# Editing a nanobody against flagellar protein FliT

The target was flagellar protein FliT from Spirochaetia.

Target sequence: MDRQIVMIDSAARSMQEMLLLPRDEALDIITRALLDELGDRNTRLENVLRSSKAEQTAFLRGVVGKVEASLRQKDEYDEDAVSRGIQKIMKIWHESWSLGTH

Starting nanobody, numbered sequentially along the chain: QVQLQESGGGLVQAGGSLRLSCTASGRTLSRYAIGWFRQAPGKDREFVAAISRRGKKTDNAGSVKGRFTISRDNAKNTVYLQMNSLKPEDTAVYYCAAIRNFRVPSPENAKYWGQGTQVTVSS

Predicted starting complex, target first:
């Protein structure tokens, strides 16, 4: 399975579980955050994947930060659930990213 | 942790009005979307109304639309349910609850519940 697909799927499942968010909305938020972070850095995902562990971690924090901002801007979600969902996404991505990077 | 407390229930004649309040201790209600639910004897707990965290969106069950209005005053850490044109079938224990998602206001998805307040509507 392509790593990008596994990352997006795992984050979407976390959002569905913690926030009761429909899958299509979860995918939209995550995909937009990913593309926006790549755009902010003027780079492509393959360049991030080949970068240092520190640079990859900074990229993941940037993406997760954008996901969090999008969720908190919406009036509909419990702030505690957002925090827990974001923590879970960051943990899963950090573990997956670290294990597959070399 | 959040402790929720309902108040304002009582006995009222059909056609009358009541205003329920839901207050919180431990944390501010502004962190949560809030729902009102009710349970009549022998029935399952059912959705009545919900309000988003900042109060920008509200939703009502069809059976109470146009009669009940949910509102919130976050400065007073309180959510209200104004019940007008009450009918005997509105008789139930009314609960407020913190819900994870304003758009999914089912009892299974609520995090914190109040103990409930009885509303009895006589004809």
């Amino acid at each position: 399975m392509d790593r990008q697909i596994v990352m997006i799927d795992s984050a979407a499942r976390s959002m569905q579980e913690m926030l009761l968010l429909p899958r299509d909305e979860a995918l939209d938020i995550i995909t937009r955050a990913l593309l926006d972070e790549l755009g902010d850095r003027n780079t492509r995902l393959e360049n991030v994947l080949r970068s240092s562990k520190a640079e990859q971690t900074a990229f993941l924090r940037g993406v997760v930060g954008k996901v969090e901002a999008s969720l908190r801007q919406k009036d509909e979600y419990d702030e505690d659930a957002v925090s827990r969902g974001i923590q879970k996404i960051m943990k899963i991505w950090h573990e997956s990213w670290s294990l597959g990077t070399h | 942790q959040v402790q929720l407390q309902e108040s304002g229930g009582g006995l009222v004649q059909a056609g009358g009005s009541l205003r329920l309040s839901c207050t919180a201790s431990g944390r501010t209600l502004s962190r949560y979307a809030i729902g009102w639910f009710r349970q009549a004897p022998g029935k399952d707990r059912e959705f009545v109304a919900a309000i988003s965290r900042r109060g920008k969106k509200t939703d009502n069950a069809g059976s109470v639309k146009g009669r009940f209005t949910i509102s919130r005053d976050n400065a007073k850490n309180t959510v209200y349910l104004q019940m007008n044109s009450l009918k005997p079938e509105d008789t139930a224990v009314y609960y407020c609850a913190a819900i994870r998602n304003f758009r999914v206001p089912s009892p299974e998805n609520a995090k914190y519940w109040g103990q409930g307040t009885q509303v009895t509507v006589s004809s």

All structures and binding outcomes described here were predicted by computation rather than measured.

## Step 1: N101I

The edit N101I, in CDR3, gave a poorer predicted binder than the starting design, which remained the template (the best design so far). Binder N101 had hydrogen-bonded to the backbone of target L19 and L20 and rested against target Y77. The variant could not be placed reliably on the target. An isoleucine side chain cannot form hydrogen bonds, which probably contributed.

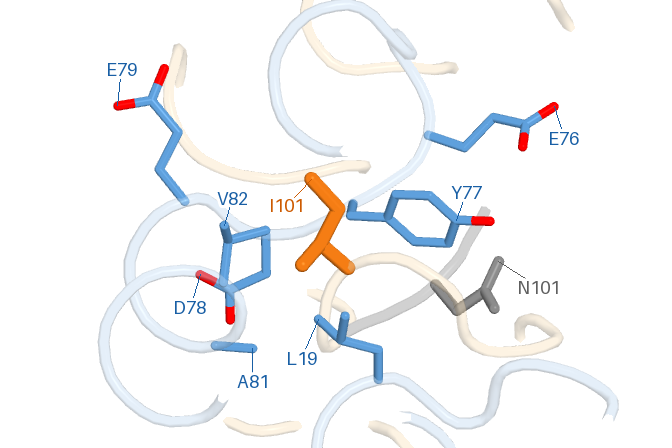
N101I overlaid on the template's pose, with the old side chain gray, the new one orange and target residues, including L19 and Y77, blue. The close-ups each come from a single predicted structure, whose polar contacts are dashed; only those that persist from model to model count as bonds in the text.

## Step 2: N101K

N101K was inferior by the score and was discarded. No dependable binding geometry emerged. Lysine can donate hydrogen bonds, but it is long and charged. Together, the two edits at this position suggested that the target backbone at L19 and L20 suited a short, neutral amide.

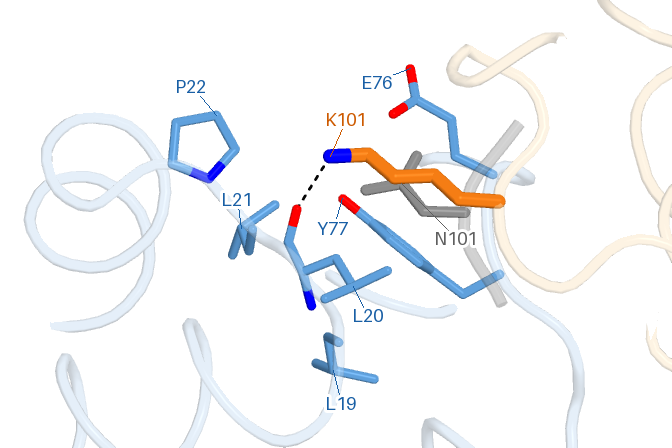
N101K beside target L19, L20 and Y77.

## Step 3: V104M

V104M, also in CDR3, made a poorer predicted binder, so valine stayed. It had formed a hydrophobic contact with target L20, whereas the methionine variant's placement was uncertain. Both side chains are nonpolar, so valine's compact shape may have mattered.

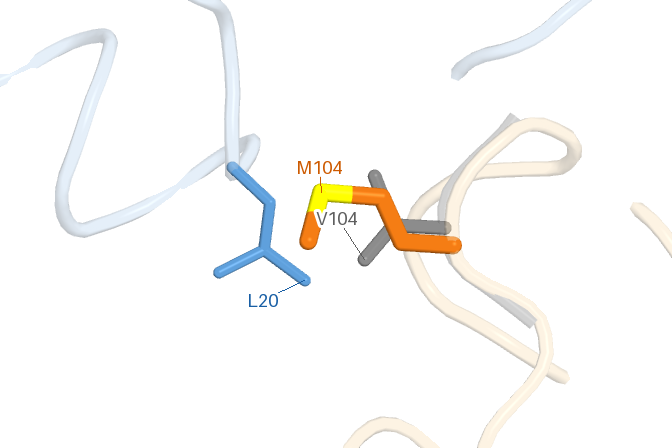
V104M beside target L20.

## Step 4: K56N

With K56N in CDR2, the design was inferior by the score and was dropped. Binder K56 had lain against target D75 and hydrogen-bonded to it through its own backbone. Asparagine could in principle keep that bond, and the variant gave no trustworthy complex, so the contacts left the result unexplained.

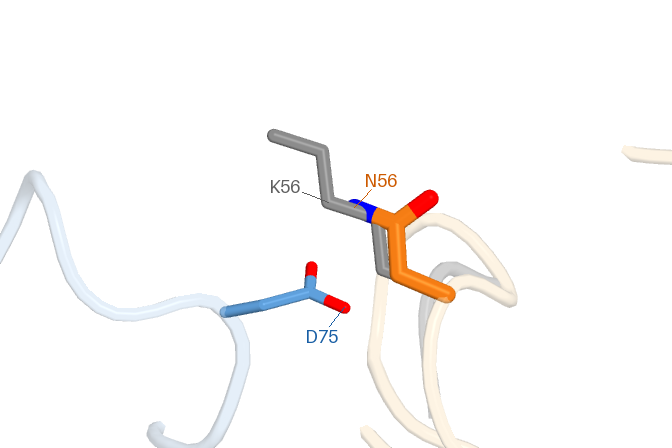
K56N next to target D75.

## Step 5: S52L, R53A and N109D

Combining S52L and R53A in CDR2 with N109D in CDR3 produced a poorer predicted binder, and none was kept. Binder S52 had hydrogen-bonded to target D75, and binder N109 had touched target L20. Binder R53 had formed a salt bridge with target E79 and hydrogen bonds to the target backbone at R72, K74 and Y77. The new contacts were uncertain, and no single edit could be blamed.

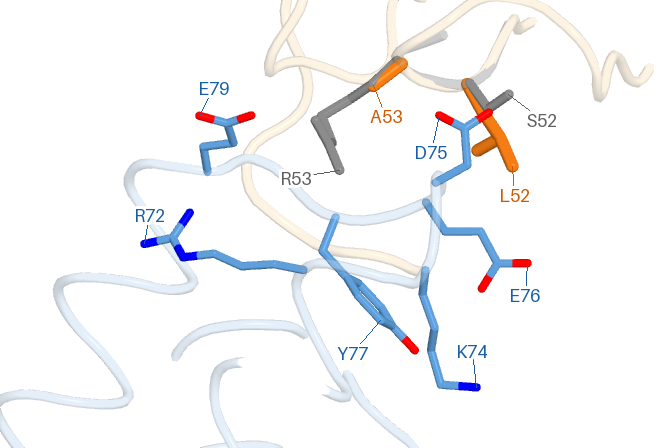
R53A and S52L overlaid on the template's pose, near target R72, D75 and E79.

## Step 6: R54K

R54K, in CDR2, was about level by the score, and the template kept arginine. Lysine preserved the backbone hydrogen bond to target D75 and still lay against it, but lost the salbridge to that residue and a hydrogen bond to the backbone of target R72. Those two interactions apparently contributed little.

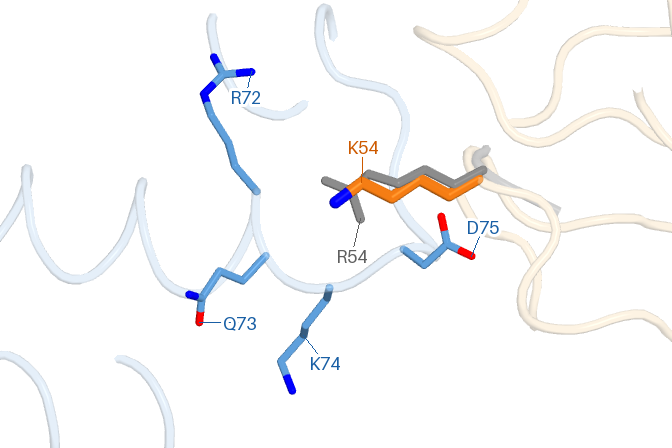
R54K with target R72 through D75.

## Step 7: S52H, R103Y and K111G

The variant carrying S52H in CDR2 and R103Y and K111G in CDR3 was inferior by the score and was set aside. Binder S52 had bonded to target D75, binder R103 had formed salt bridges with target E25 and E76, and binder K111 with target D78 and D80. The variant had no clear placement. Removing two positive charges facing an acidic surface was a plausible cost, but the edits were not separated.

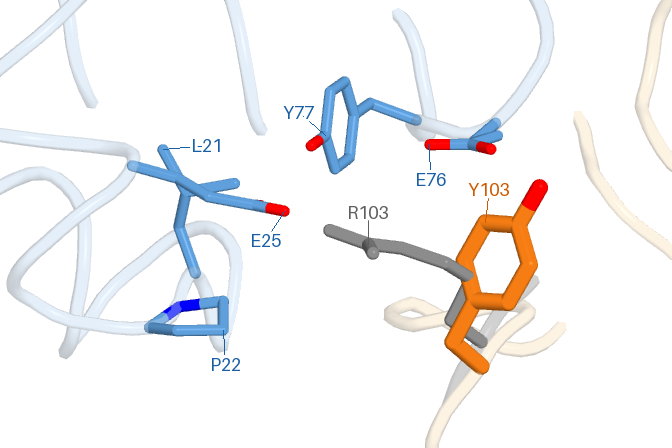
R103Y overlaid on the template's pose, near target E25 and E76.

## Step 8: G55S

G55S, in CDR2, yielded a poorer predicted binder and was not retained. Glycine had only grazed target D75, and the new complex was uncertain, so contacts offered little explanation. The loop may have needed a backbone conformation that glycine adopts more readily.

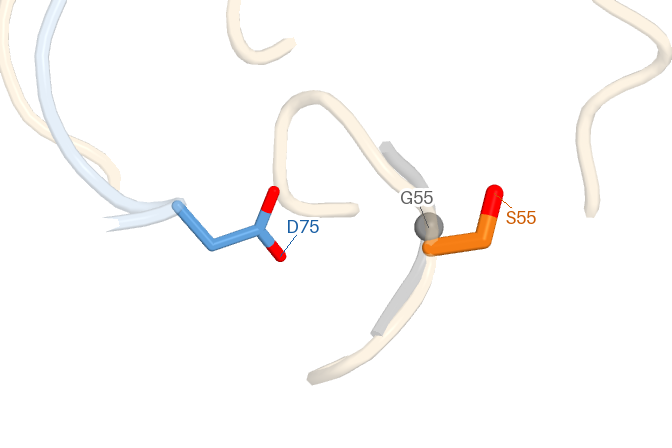
G55S near target D75.

## Step 9: R31E

The charge reversal R31E, in CDR1, was inferior by the score, leaving the template unchanged. Binder R31 had formed salt bridges with target E79 and D80, plus a backbone-to-backbone hydrogen bond with E79. The variant's contacts could not be established, but glutamate would be expected to repel both carboxylates.

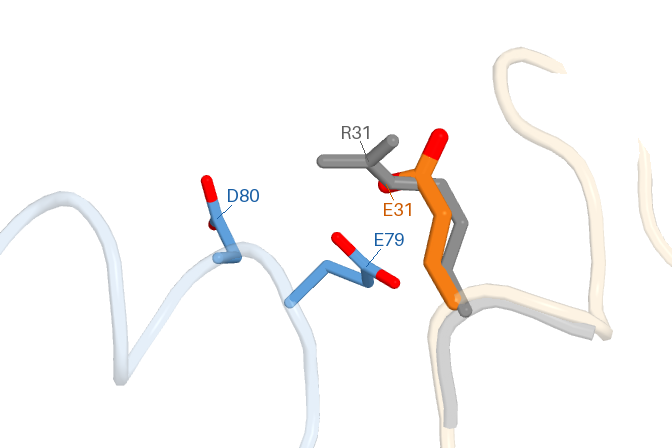
R31E beside target E79 and D80.

## Step 10: S52R

S52R resulted in a poorer predicted binder, so serine remained. Its small side chain had sat against target D75 and hydrogen-bonded to it; with arginine, no reliable arrangement was found. Crowding probably outweighed the complementary charge, an interpretation consistent with the combined edits that had put leucine or histidine here.

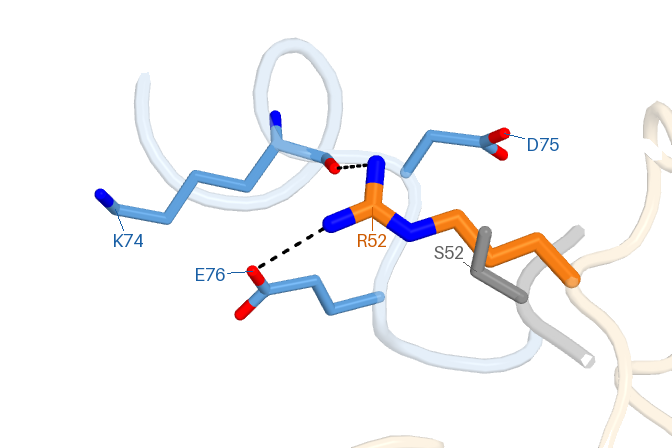
S52R with target K74, D75 and E76.

## Step 11: R53W

R53W proved inferior by the score and was rejected. Tryptophan could not reproduce arginine's salt bridge with target E79 or its several hydrogen bonds to the target backbone, and the variant's position was unresolved. The broad, rigid ring may also have fitted badly.

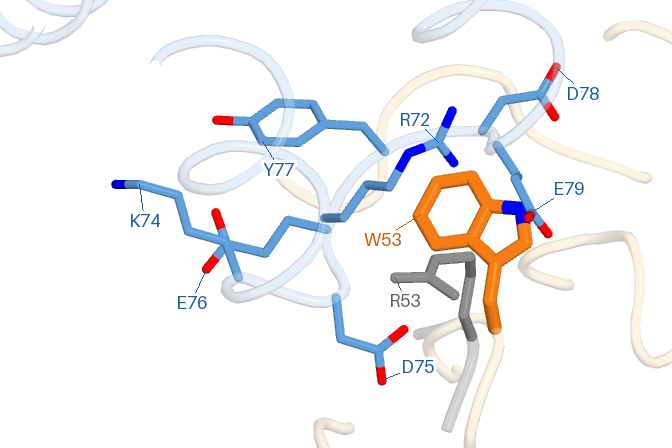
R53W among target R72, D75, Y77 and E79.

## Step 12: R53L, K56I and R100K

Together, R53L and K56I in CDR2 and R100K in CDR3 gave a far better predicted binder, which became the template. Binder L53 gave up arginine's salt bridge and side-chain hydrogen bonds, but held target D75 through its backbone and nestled against target D75, E76, Y77 and E79. Binder I56 only brushed target D75. Binder K100 kept the backbone bond with target D78 but lost arginine's contacts with target E17 and L20.

Nearby, binder K57 gained a hydrogen bond to the backbone of target K74, while binder R54 lost its bond to target R72. Leucine's broader packing was a possible source of the gain, although this step alone could not assign credit.

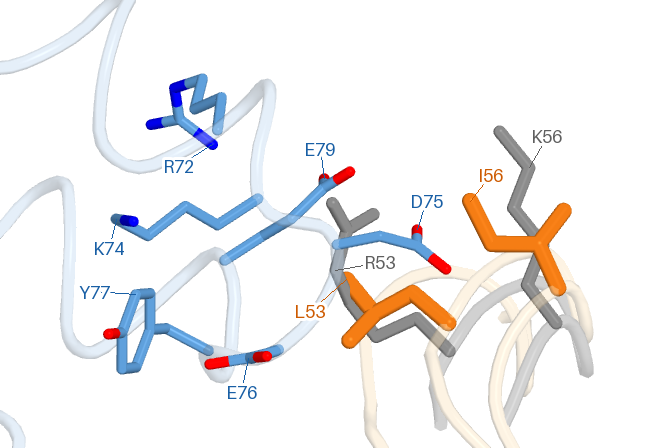
R53L and K56I with target D75, E76, Y77 and E79.

## Step 13: L53R

The reversion L53R was far inferior by the score, so leucine stayed. Its close fit against target D75, E76, Y77 and E79 gave way to an uncertain complex. This single edit showed that leucine mattered greatly in this template. Despite the surrounding acidic residues, the site seemed to prefer a medium-sized nonpolar side chain to long arginine or bulky tryptophan.

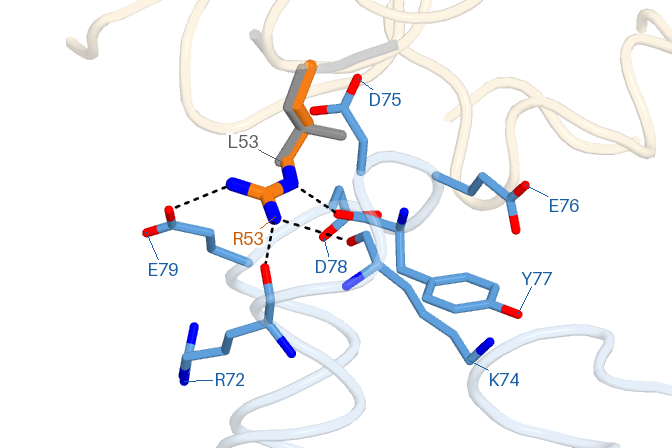
L53R among target D75, E76, Y77 and E79.

## Step 14: S30A

S30A, in CDR1, gave a comparable predicted binder and was not carried forward. Serine had made only marginal contact with target E79, and alanine made no persistent contact, as befitted a position at the rim of the interface.

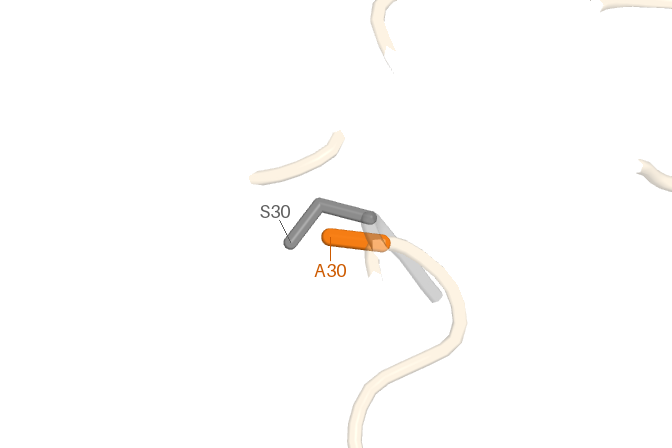
S30A, with no target residue near enough to be drawn.

## Step 15: K100R

The reversion K100R was superior by the score and entered the template. Arginine kept the backbone-to-backbone bond with target D78, recovered the hydrogen bond to the backbone of target E17 and again leaned on target L20. Since both residues are positive, the advantage probably came from arginine's reach and flat guanidinium group. The gain in step 12 had evidently come despite R100K.

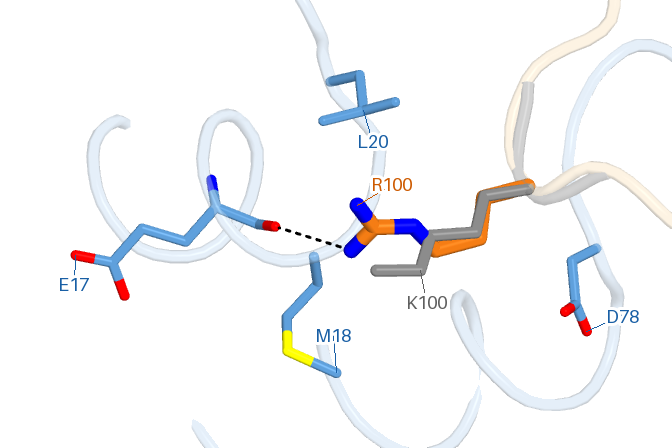
K100R with target E17, L20 and D78.

## Step 16: R54Y, R100K and F102N

R54Y in CDR2, joined by R100K and F102N in CDR3, made a far poorer predicted binder, and the template stood. Binder R54 had formed a salbridge with target D75, binder R100 had reached target E17 and L20, and binder F102 had lain against target E76, their backbones hydrogen-bonded. The new contacts could not be determined. Step 15 implicated lysine at position 100, but the shares of the other edits remained unknown.

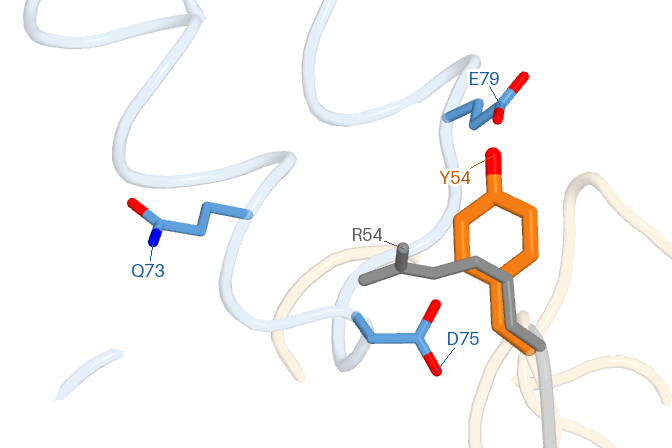
R54Y overlaid on the template's pose, near target Q73, D75 and E79.

## Step 17: A33P

A33P, in CDR1, produced a better predicted binder and was adopted. Alanine had scarcely reached target E76, whereas proline fitted against target Y77 and D78. Binder K111 also regained its salt bridge with target D80. The proline ring probably filled space at the interface and may have stiffened the loop.

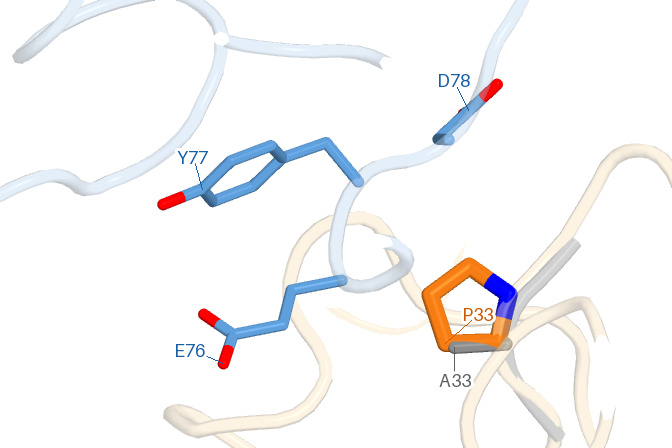
A33P beside target E76, Y77 and D78.

## The design with A33P, R53L and K56I

The best design overall: QVQLQESGGGLVQAGGSLRLSCTASGRTLSRYPIGWFRQAPGKDREFVAAISLRGIKTDNAGSVKGRFTISRDNAKNTVYLQMNSLKPEDTAVYYCAAIRNFRVPSPENAKYWGQGTQVTVSS

It was a far better predicted binder than the starting nanobody, and its interface was modelled with confidence. Single edits supported P33 and L53, whereas I56 was never tested alone.

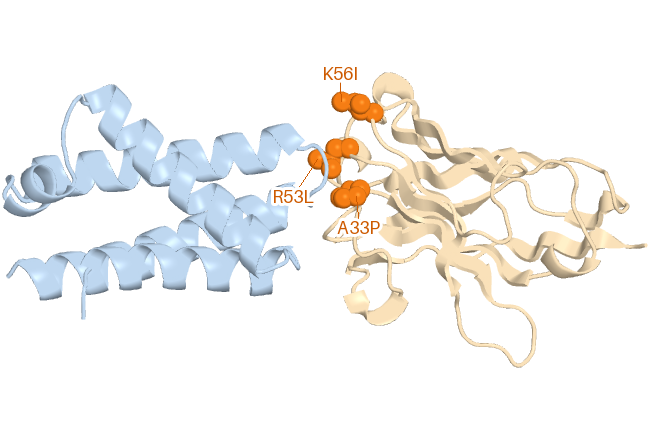
The whole final complex, with the target pale blue, the binder pale orange and the side chains changed by A33P, R53L and K56I as orange spheres.

## What FliT wanted from a binder

The predictions favored a binder that gripped the largely acidic target stretch from D75 to D80. Binder residues 31, 53, 100 and 102 bonded to it backbone to backbone, while binder R27, R31, R54, K57, R103 and K111 supplied complementary charge. Within that polar setting, nonpolar packing was preferred at two binder positions: leucine at 53 and proline at 33. Around target L20, the favored binder residues were arginine at 100, asparagine at 101 and compact valine at 104.

The predictions argued against enlarging binder S52 or G55, reversing the charge at 31, or placing asparagine at 56. They also disfavored tryptophan at 53 and, even on this acidic surface, positive side chains at 52, 53 and 101.